A phenylalanine near the N-terminus of the target, a DED domain-containing protein from Bdelloidea, offered an aromatic ring to pack against on a helix otherwise rich in charged side chains. The binder was a 63-residue helical miniprotein.

Target sequence: MTRSDFKLRTLLLEIDRHLTNVDRQRLCFLIGCEDVPRRLLDIIAKDGSAPMTDIWEALFDRRKITINNVNYLIERLGKIERLDLAELLKNYCPLPFSLSATPSTETRSQTTQRTTMSELFNYHDP

Starting binder: SSEERKELEKLYAEVVRISVKLYSQFYQLKKKGKLTKKKRKYYKRAFKPYKKKRKILEKLLDQ

Modelled complex:
């Protein structure tokens, strides 16, 4: 684990703490065996309380997530209706060109709303 | 040093945990339509020290 990985990995551990058992099972269903070895997915399918750590590592190994691009997870967290966790990943992603491509749910517009935590509290500047 | 690094990592994990907790609370109020002007101001004030600490700790971790 490199120094630049630590911050993202810390956030992924905390995201895991906030996933319910059903959330983990739904997320692993969306990931699928083409992206993560089936044996790892089966562990979560059998026991949704099992940690997601091996799933995260497999996604790193296959370059589905990197420190510069976590859109793979952002999209799937959105599809299982964990928009709160999806937004947390958006706020920790360091590169603007990747973030500008992802639509926000704030206004149904796909091009306008990159919301940071500070922007959630300051809608209308003078 | 290795001991200083481990302490920095512990502090960073704590800041992340608190930040995620505050955001989850804020999000629930927003989702329910219960995010008043007073509560919005409260969460802005509550986030500010942790946002500041997170930035400092990230700089130290990147050394």
């Amino acid at each position: 684990m490199t120094r630049s990985d630590f911050k993202l990995r810390t956030l992924l551990l905390e995201i895991d703490r906030h996933l319910t058992n059903v959330d983990r099972q739904r997320l692993c269903f969306l990931i699928g065996c083409e992206d993560v070895p089936r044996r790892l997915l089966d562990i979560i399918a059998k026991d949704g309380s099992a940690p997601m750590t091996d799933i995260w590592e497999a996604l790193f190994d296959r370059r589905k997530i990197t420190i510069n691009n976590v859109n793979y997870l952002i999209e799937r967290l959105g599809k299982i209706e964990r928009l709160d966790l999806a937004e947390l990943l958006k706020n920790y992603c360091p590169l603007p060109f990747s973030l500008s491509a992802t639509p926000s749910t704030e206004t149904r517009s796909q091009t306008t709303q990159r919301t940071t935590m500070s922007e959630l509290f300051n809608y209308h500047d003078p | 040093s290795s001991e200083e690094r481990k302490e920095l990592e512990k502090l960073y994990a704590e800041v992340v945990r608190i930040s995620v907790k505050l955001y989850s609370q804020f999000y629930q109020l927003k989702k329910k339509g219960k995010l008043t002007k007073k509560k919005r101001k409260y969460y802005k004030r509550a986030f500010k020290p942790y946002k500041k600490k997170r930035k400092i700790l990230e700089k130290l971790l990147d050394q």

All structures and binding changes here were computed, and none was measured in the lab.

That phenylalanine, target F6, initially met binder E9, Y12 and L61. Further along the binder's first helix, V16 and V20 lay against target T10, L11, E14, H18 and L88, while Y23 and Y27 reached the patch around target D84. From the second helix, E58 and D62 flanked target K7. Each mutant was compared with the reference, meaning the best design up to that point. Replacements always refer to the binder.

The R5E/F26I/R54N mutant was predicted to bind far less tightly than the starting design. E5 removed a like-charge pairing with target R3 but hardly reached that residue. Position 26 had no stable contact either way, and N54 gave up a faint touch on target Y92. The binder shifted and its L61 left target F6, though no single replacement could be blamed.

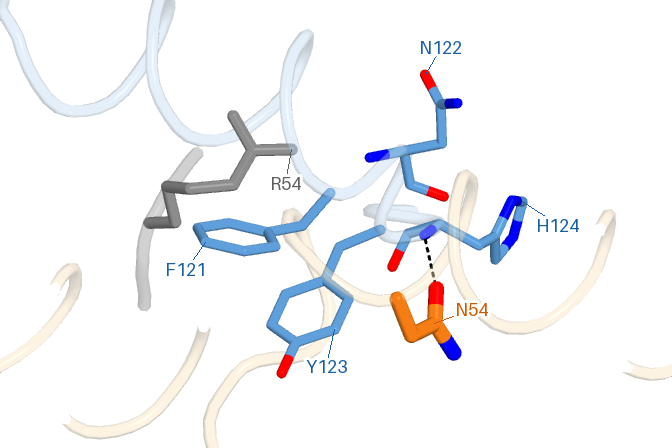
R54N near target F121, N122, Y123 and H124, with the old binder laid onto the new pose; in close-ups the old side chain is gray, the new one orange and target residues blue. These views use one predicted model apiece and draw its polar contacts as dashes; only those that persist from model to model count as bonds in the text.

Y27A made the modelled interaction stronger. The first-helix tyrosine had rested on target L83 and D84, whereas alanine only grazed D84. The binder settled differently, and its Y23 gained a hydrogen bond to the backbone of target D84, so the bulky ring may have been obstructing a better fit. This mutant became the reference.

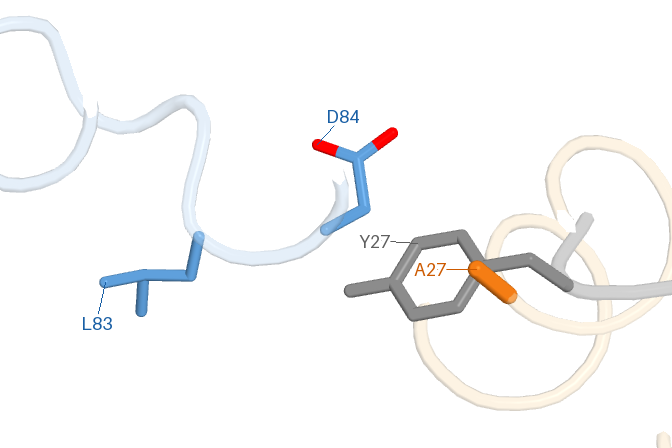
Y27A beside target L83 and D84.

Y12A/F26M produced a large predicted loss in binding, and no reliable pose emerged. Binder Y12 had spanned target F6, K7 and T10, and binder F26 now lay on target L120. Removing aromatic rings at both ends of the interface plausibly cost too much packing.

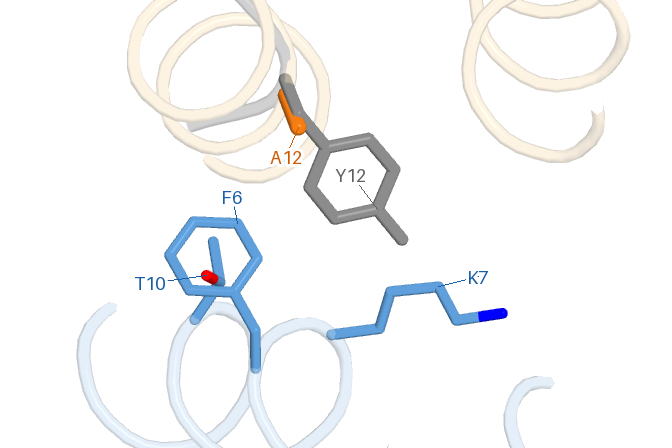
Y12A laid onto the earlier pose, with target F6, K7 and T10.

R5Q/F26Y/A27Y compromised predicted affinity. Q5 only brushed target R3, Y26 lacked the phenylalanine's contact with target L120, and Y27 returned to target L83 and D84. In the shifted pose, binder V16 and R54 picked up target Y92, but binder V20 left target E14. The result agreed with the earlier preference for alanine at 27, without isolating it.

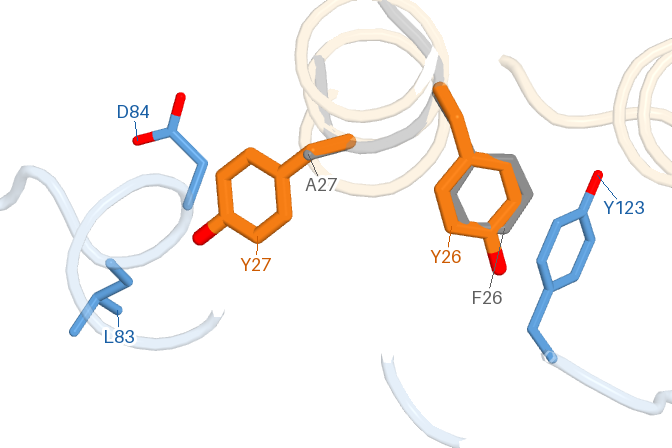
F26Y and A27Y with target L83, D84 and Y123, the old binder laid onto the new pose.

With E58H, the target was expected to find the binder a much looser partner. This second-helix position touched target K7 before and after, although the pose moved. Histidine is mostly uncharged, so the likely cost was the negative charge facing that lysine.

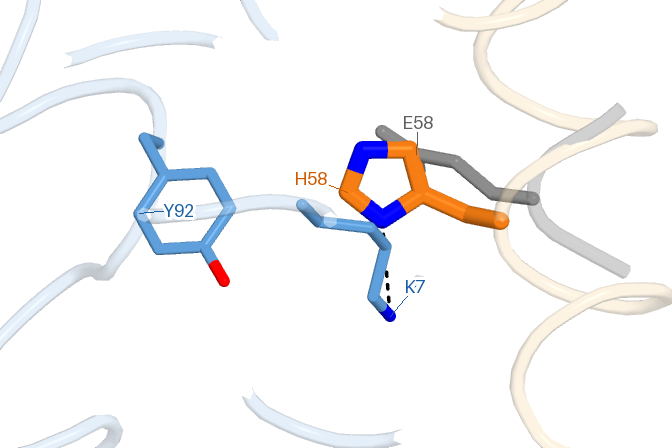
E58H with target K7 and Y92.

The R5M/K30E complex was computed to be far weaker than the reference. Methionine, early in the first helix, traded the arginine's contact with target R3 for T2 and F6, and the binder adopted a different pose. Position 30 made no lasting contact with either charge, leaving the loss largely unexplained.

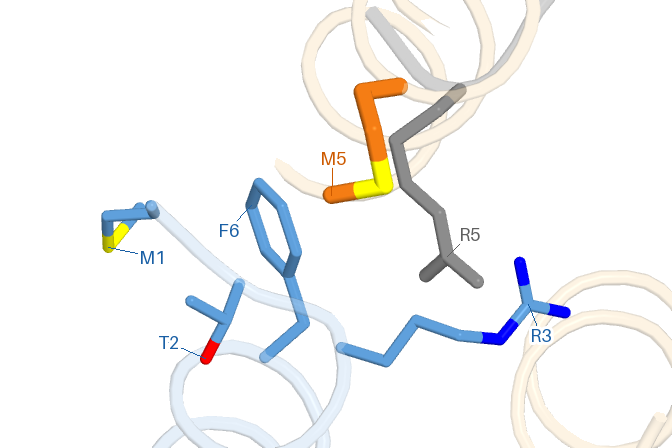
R5M with target M1, T2, R3 and F6, the old binder laid onto the new pose.

E9A/Y12R/F47R weakened the predicted interaction sharply, and the binder could not be placed with confidence. E9 and Y12 had covered target F6, while second-helix F47 had met target L120. Arginine seems a poor substitute at either spot, bringing a positive charge close to target K7 in one case and onto a leucine in the other.

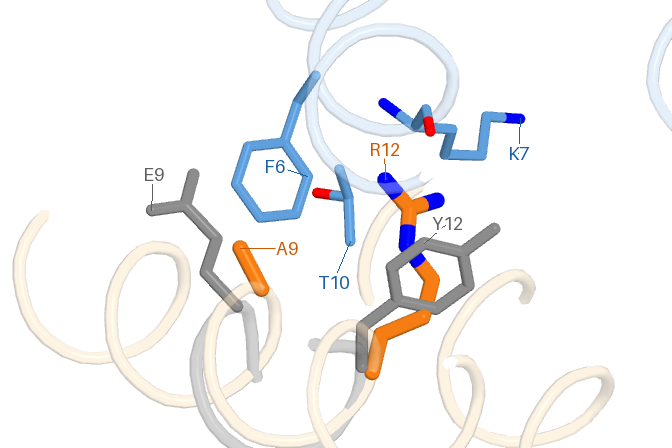
Y12R and E9A laid onto the earlier pose, with target F6, K7 and T10.

E9P/A27E brought a large loss in modelled binding and displaced the binder. P9 still touched target F6, but proline lacks the backbone NH that a helix needs. E27 pressed against target D84 and came near E87, putting an acid among acids. Either could have been responsible.

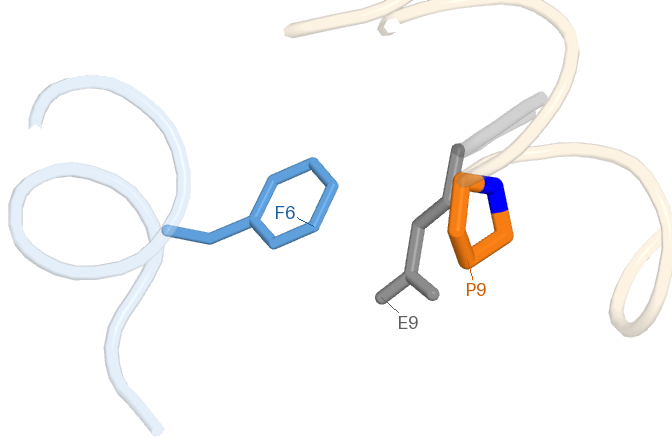
E9P against target F6.

R54G lowered predicted affinity. In the reference, this second-helix arginine lay on target F121 and hydrogen-bonded to its backbone. Glycine did neither, and new backbone hydrogen bonds between the binder's last two residues and target R3 did not compensate. Glycine may also have loosened the helix.

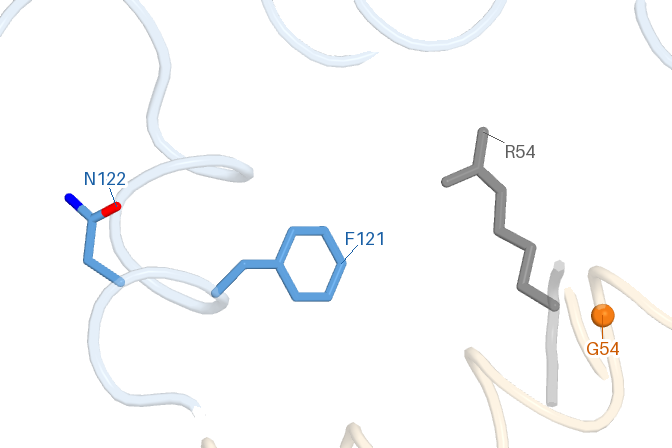
R54G near target F121 and N122.

L11M/Y23F made the binder a tighter partner in the prediction. Position 11 stayed out of the interface. F23 gave up the hydrogen bond to target D84 but kept packing on D84, L88 and M117, and added T116 and L120. As the pose adjusted, binder F26 reached target T116, and binder K30 and R40 formed salt bridges with target E119. Losing the hydroxyl probably suited this largely nonpolar pocket, though it was not tested alone. Both replacements entered the reference.

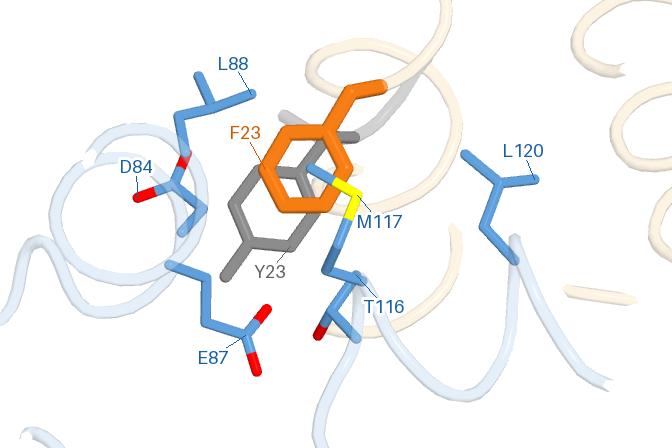
Y23F among target D84, E87, L88, T116, M117 and L120.

E9A/F23N was predicted to bind far less tightly, with no dependable pose. A small polar asparagine could hardly fill the space F23 had occupied between target L88, M117 and L120. Alanine also shortened the side chain that had rested on target F6, so the blame may be shared.

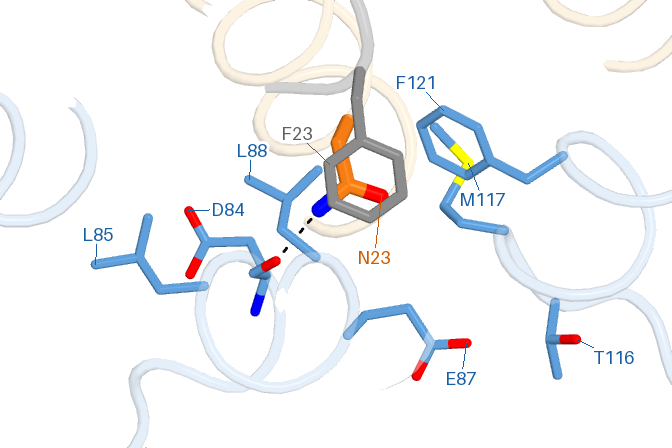
F23N with target D84, L85, E87, L88, T116, M117 and F121.

F47I/K51Q/R54Q left the computed interaction about as strong as before. Along the second helix, I47 kept target F121 and exchanged L120 for M117 and S118. Q51 moved from target F121 to T116, and Q54 left target Y92, just skimming M117. Binder F23 and F26 lost target T116 but gained F121, suggesting that this region could repack at little cost. The reference was kept.

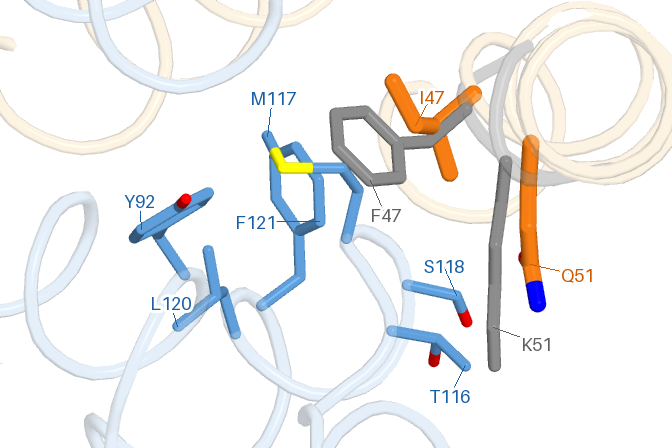
F47I and K51Q with target Y92, T116, M117, S118, L120 and F121.

K21R/S24V/K44R produced a predicted gain in binding. On the first helix, R21 lay against target H18, which the lysine had only grazed, and V24 extended the serine's light touch on H18 to target R82, D84, L85 and L88. On the second, R44 loosened the contact with target L120 and brushed Y123 and D125. Binder K30 also gained a hydrogen bond to target T116. Several small improvements may have added up, and all three replacements were carried forward.

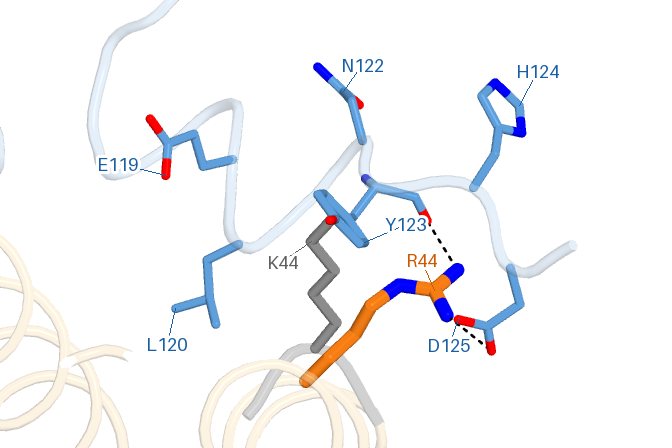
K44R with target E119, L120, N122, Y123, H124 and D125.

A13N spared predicted affinity without improving it. The first-helix alanine had scarcely reached target T10, and asparagine hydrogen-bonded to it. Such a bond may only replace one made with water, and the replacement was not kept.

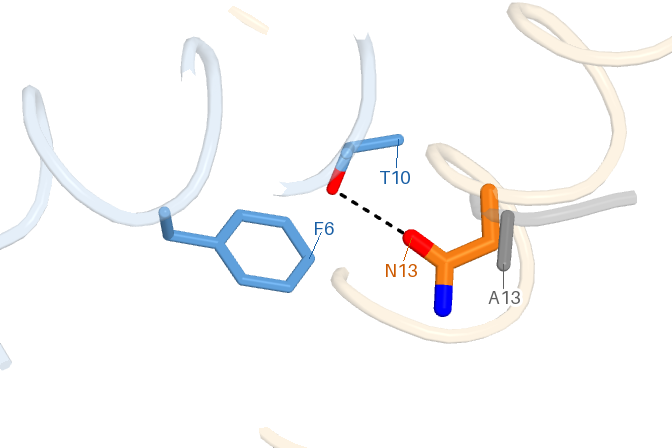
A13N near target F6 and T10.

With K51Q/E58D, the binder was expected to be an essentially unchanged partner. Q51 lay on target F121 as the lysine had. D58 formed a salt bridge and a backbone hydrogen bond with target K7, which binder L61 now touched too. Set beside E58H, this suggested that charge mattered more than length at 58. The reference stood.

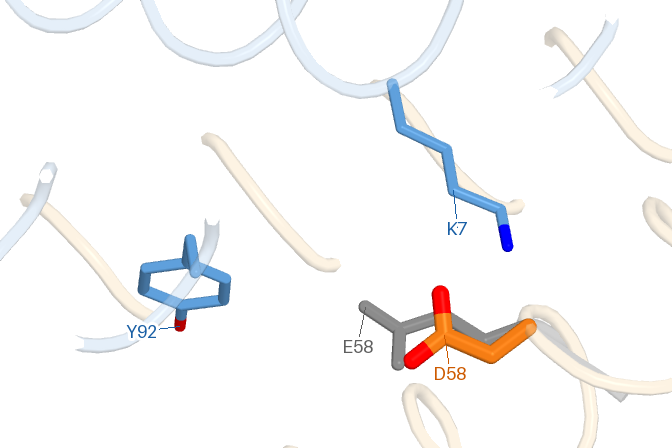
E58D with target K7 and Y92.

The Y12F/V24K mutant bound far less tightly in the prediction and had no credible pose. F12 kept the ring that had covered target F6, K7 and T10, losing only its hydroxyl. K24 put a long, charged side chain where valine had sat near target H18, R82 and two leucines. Crowding there was plausible, but a need for the hydroxyl could not be excluded.

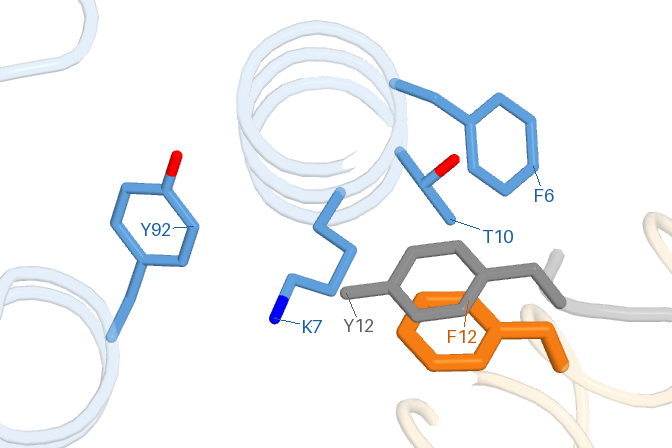
Y12F with target F6, K7, T10 and Y92.

Y12H/R44M made the modelled interaction weaker. The smaller H12 held target F6 and T10 but lost K7, while M44 settled on target T116 and L120. The pose shifted, bringing binder S19, V20 and F23 onto target F121. However, binder E9, F23 and F26 lost target F6, T116 and E119, respectively, so the new packing apparently did not repay the old.

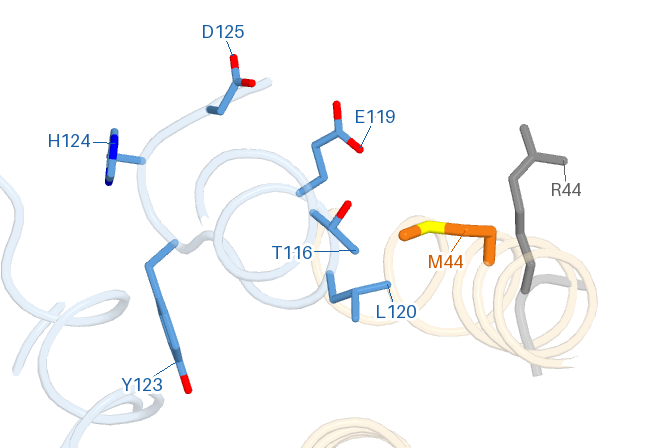
R44M with target T116, E119, L120, Y123, H124 and D125.

R21Q produced no net change in predicted binding. Glutamine lay against target H18 just as arginine had, implying that this contact did not need a positive charge. Arginine stayed in the reference.

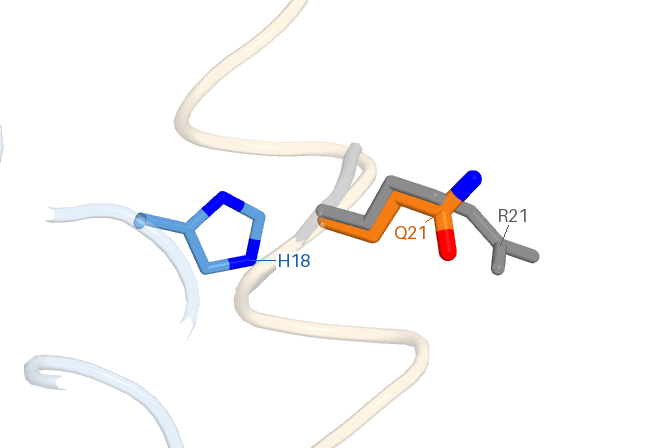
R21Q against target H18.

Q28M left predicted affinity about where it was. The first-helix glutamine had only skirted target R82 and D84, and methionine made no persistent contact, as might be expected at the rim of the site. It was not adopted.

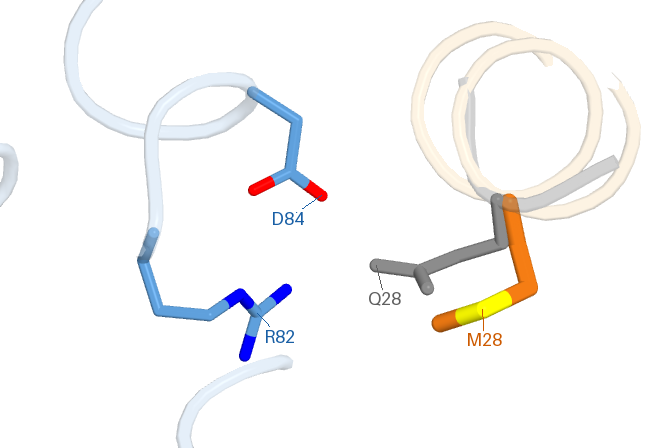
Q28M near target R82 and D84.

The best design overall therefore carried L11M/K21R/Y23F/S24V/Y27A/K44R. It had a confidently modelled interface and was predicted to bind far better than the start.

Final binder: SSEERKELEKMYAEVVRISVRLFVQFAQLKKKGKLTKKKRKYYRRAFKPYKKKRKILEKLLDQ

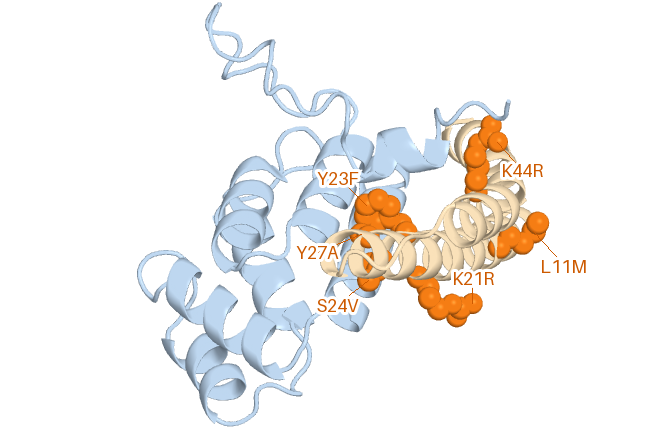
The whole final complex, with the target pale blue, the binder pale orange and side chains that differ from the start as orange spheres.

For this target, the predictions favored aromatic packing at both ends of the interface. At one end, binder Y12 covered target F6, K7 and T10, supported by E9 and L61. Every mutant that changed Y12 fared worse, though each carried other replacements. At the other end, binder F23, F26 and F47 gathered around target L88, T116, M117, L120 and F121. Between them, binder V16 and V20 lay along target T10, E14 and H18.

The favored charges were complementary, with acids at binder 58 and 62 facing target K7, and bases at 30 and 40 facing target E119. Alanine was preferred to tyrosine at 27, while binder positions 13, 21, 28 and 51 tolerated the alternatives tried.

The clearest things to avoid, by prediction, were histidine at 58, glycine at 54 and tyrosine at 27. Evidence from combined replacements also argued against proline at 9, a small polar residue at 23, lysine at 24, and an acid at 27 beside target D84 and E87.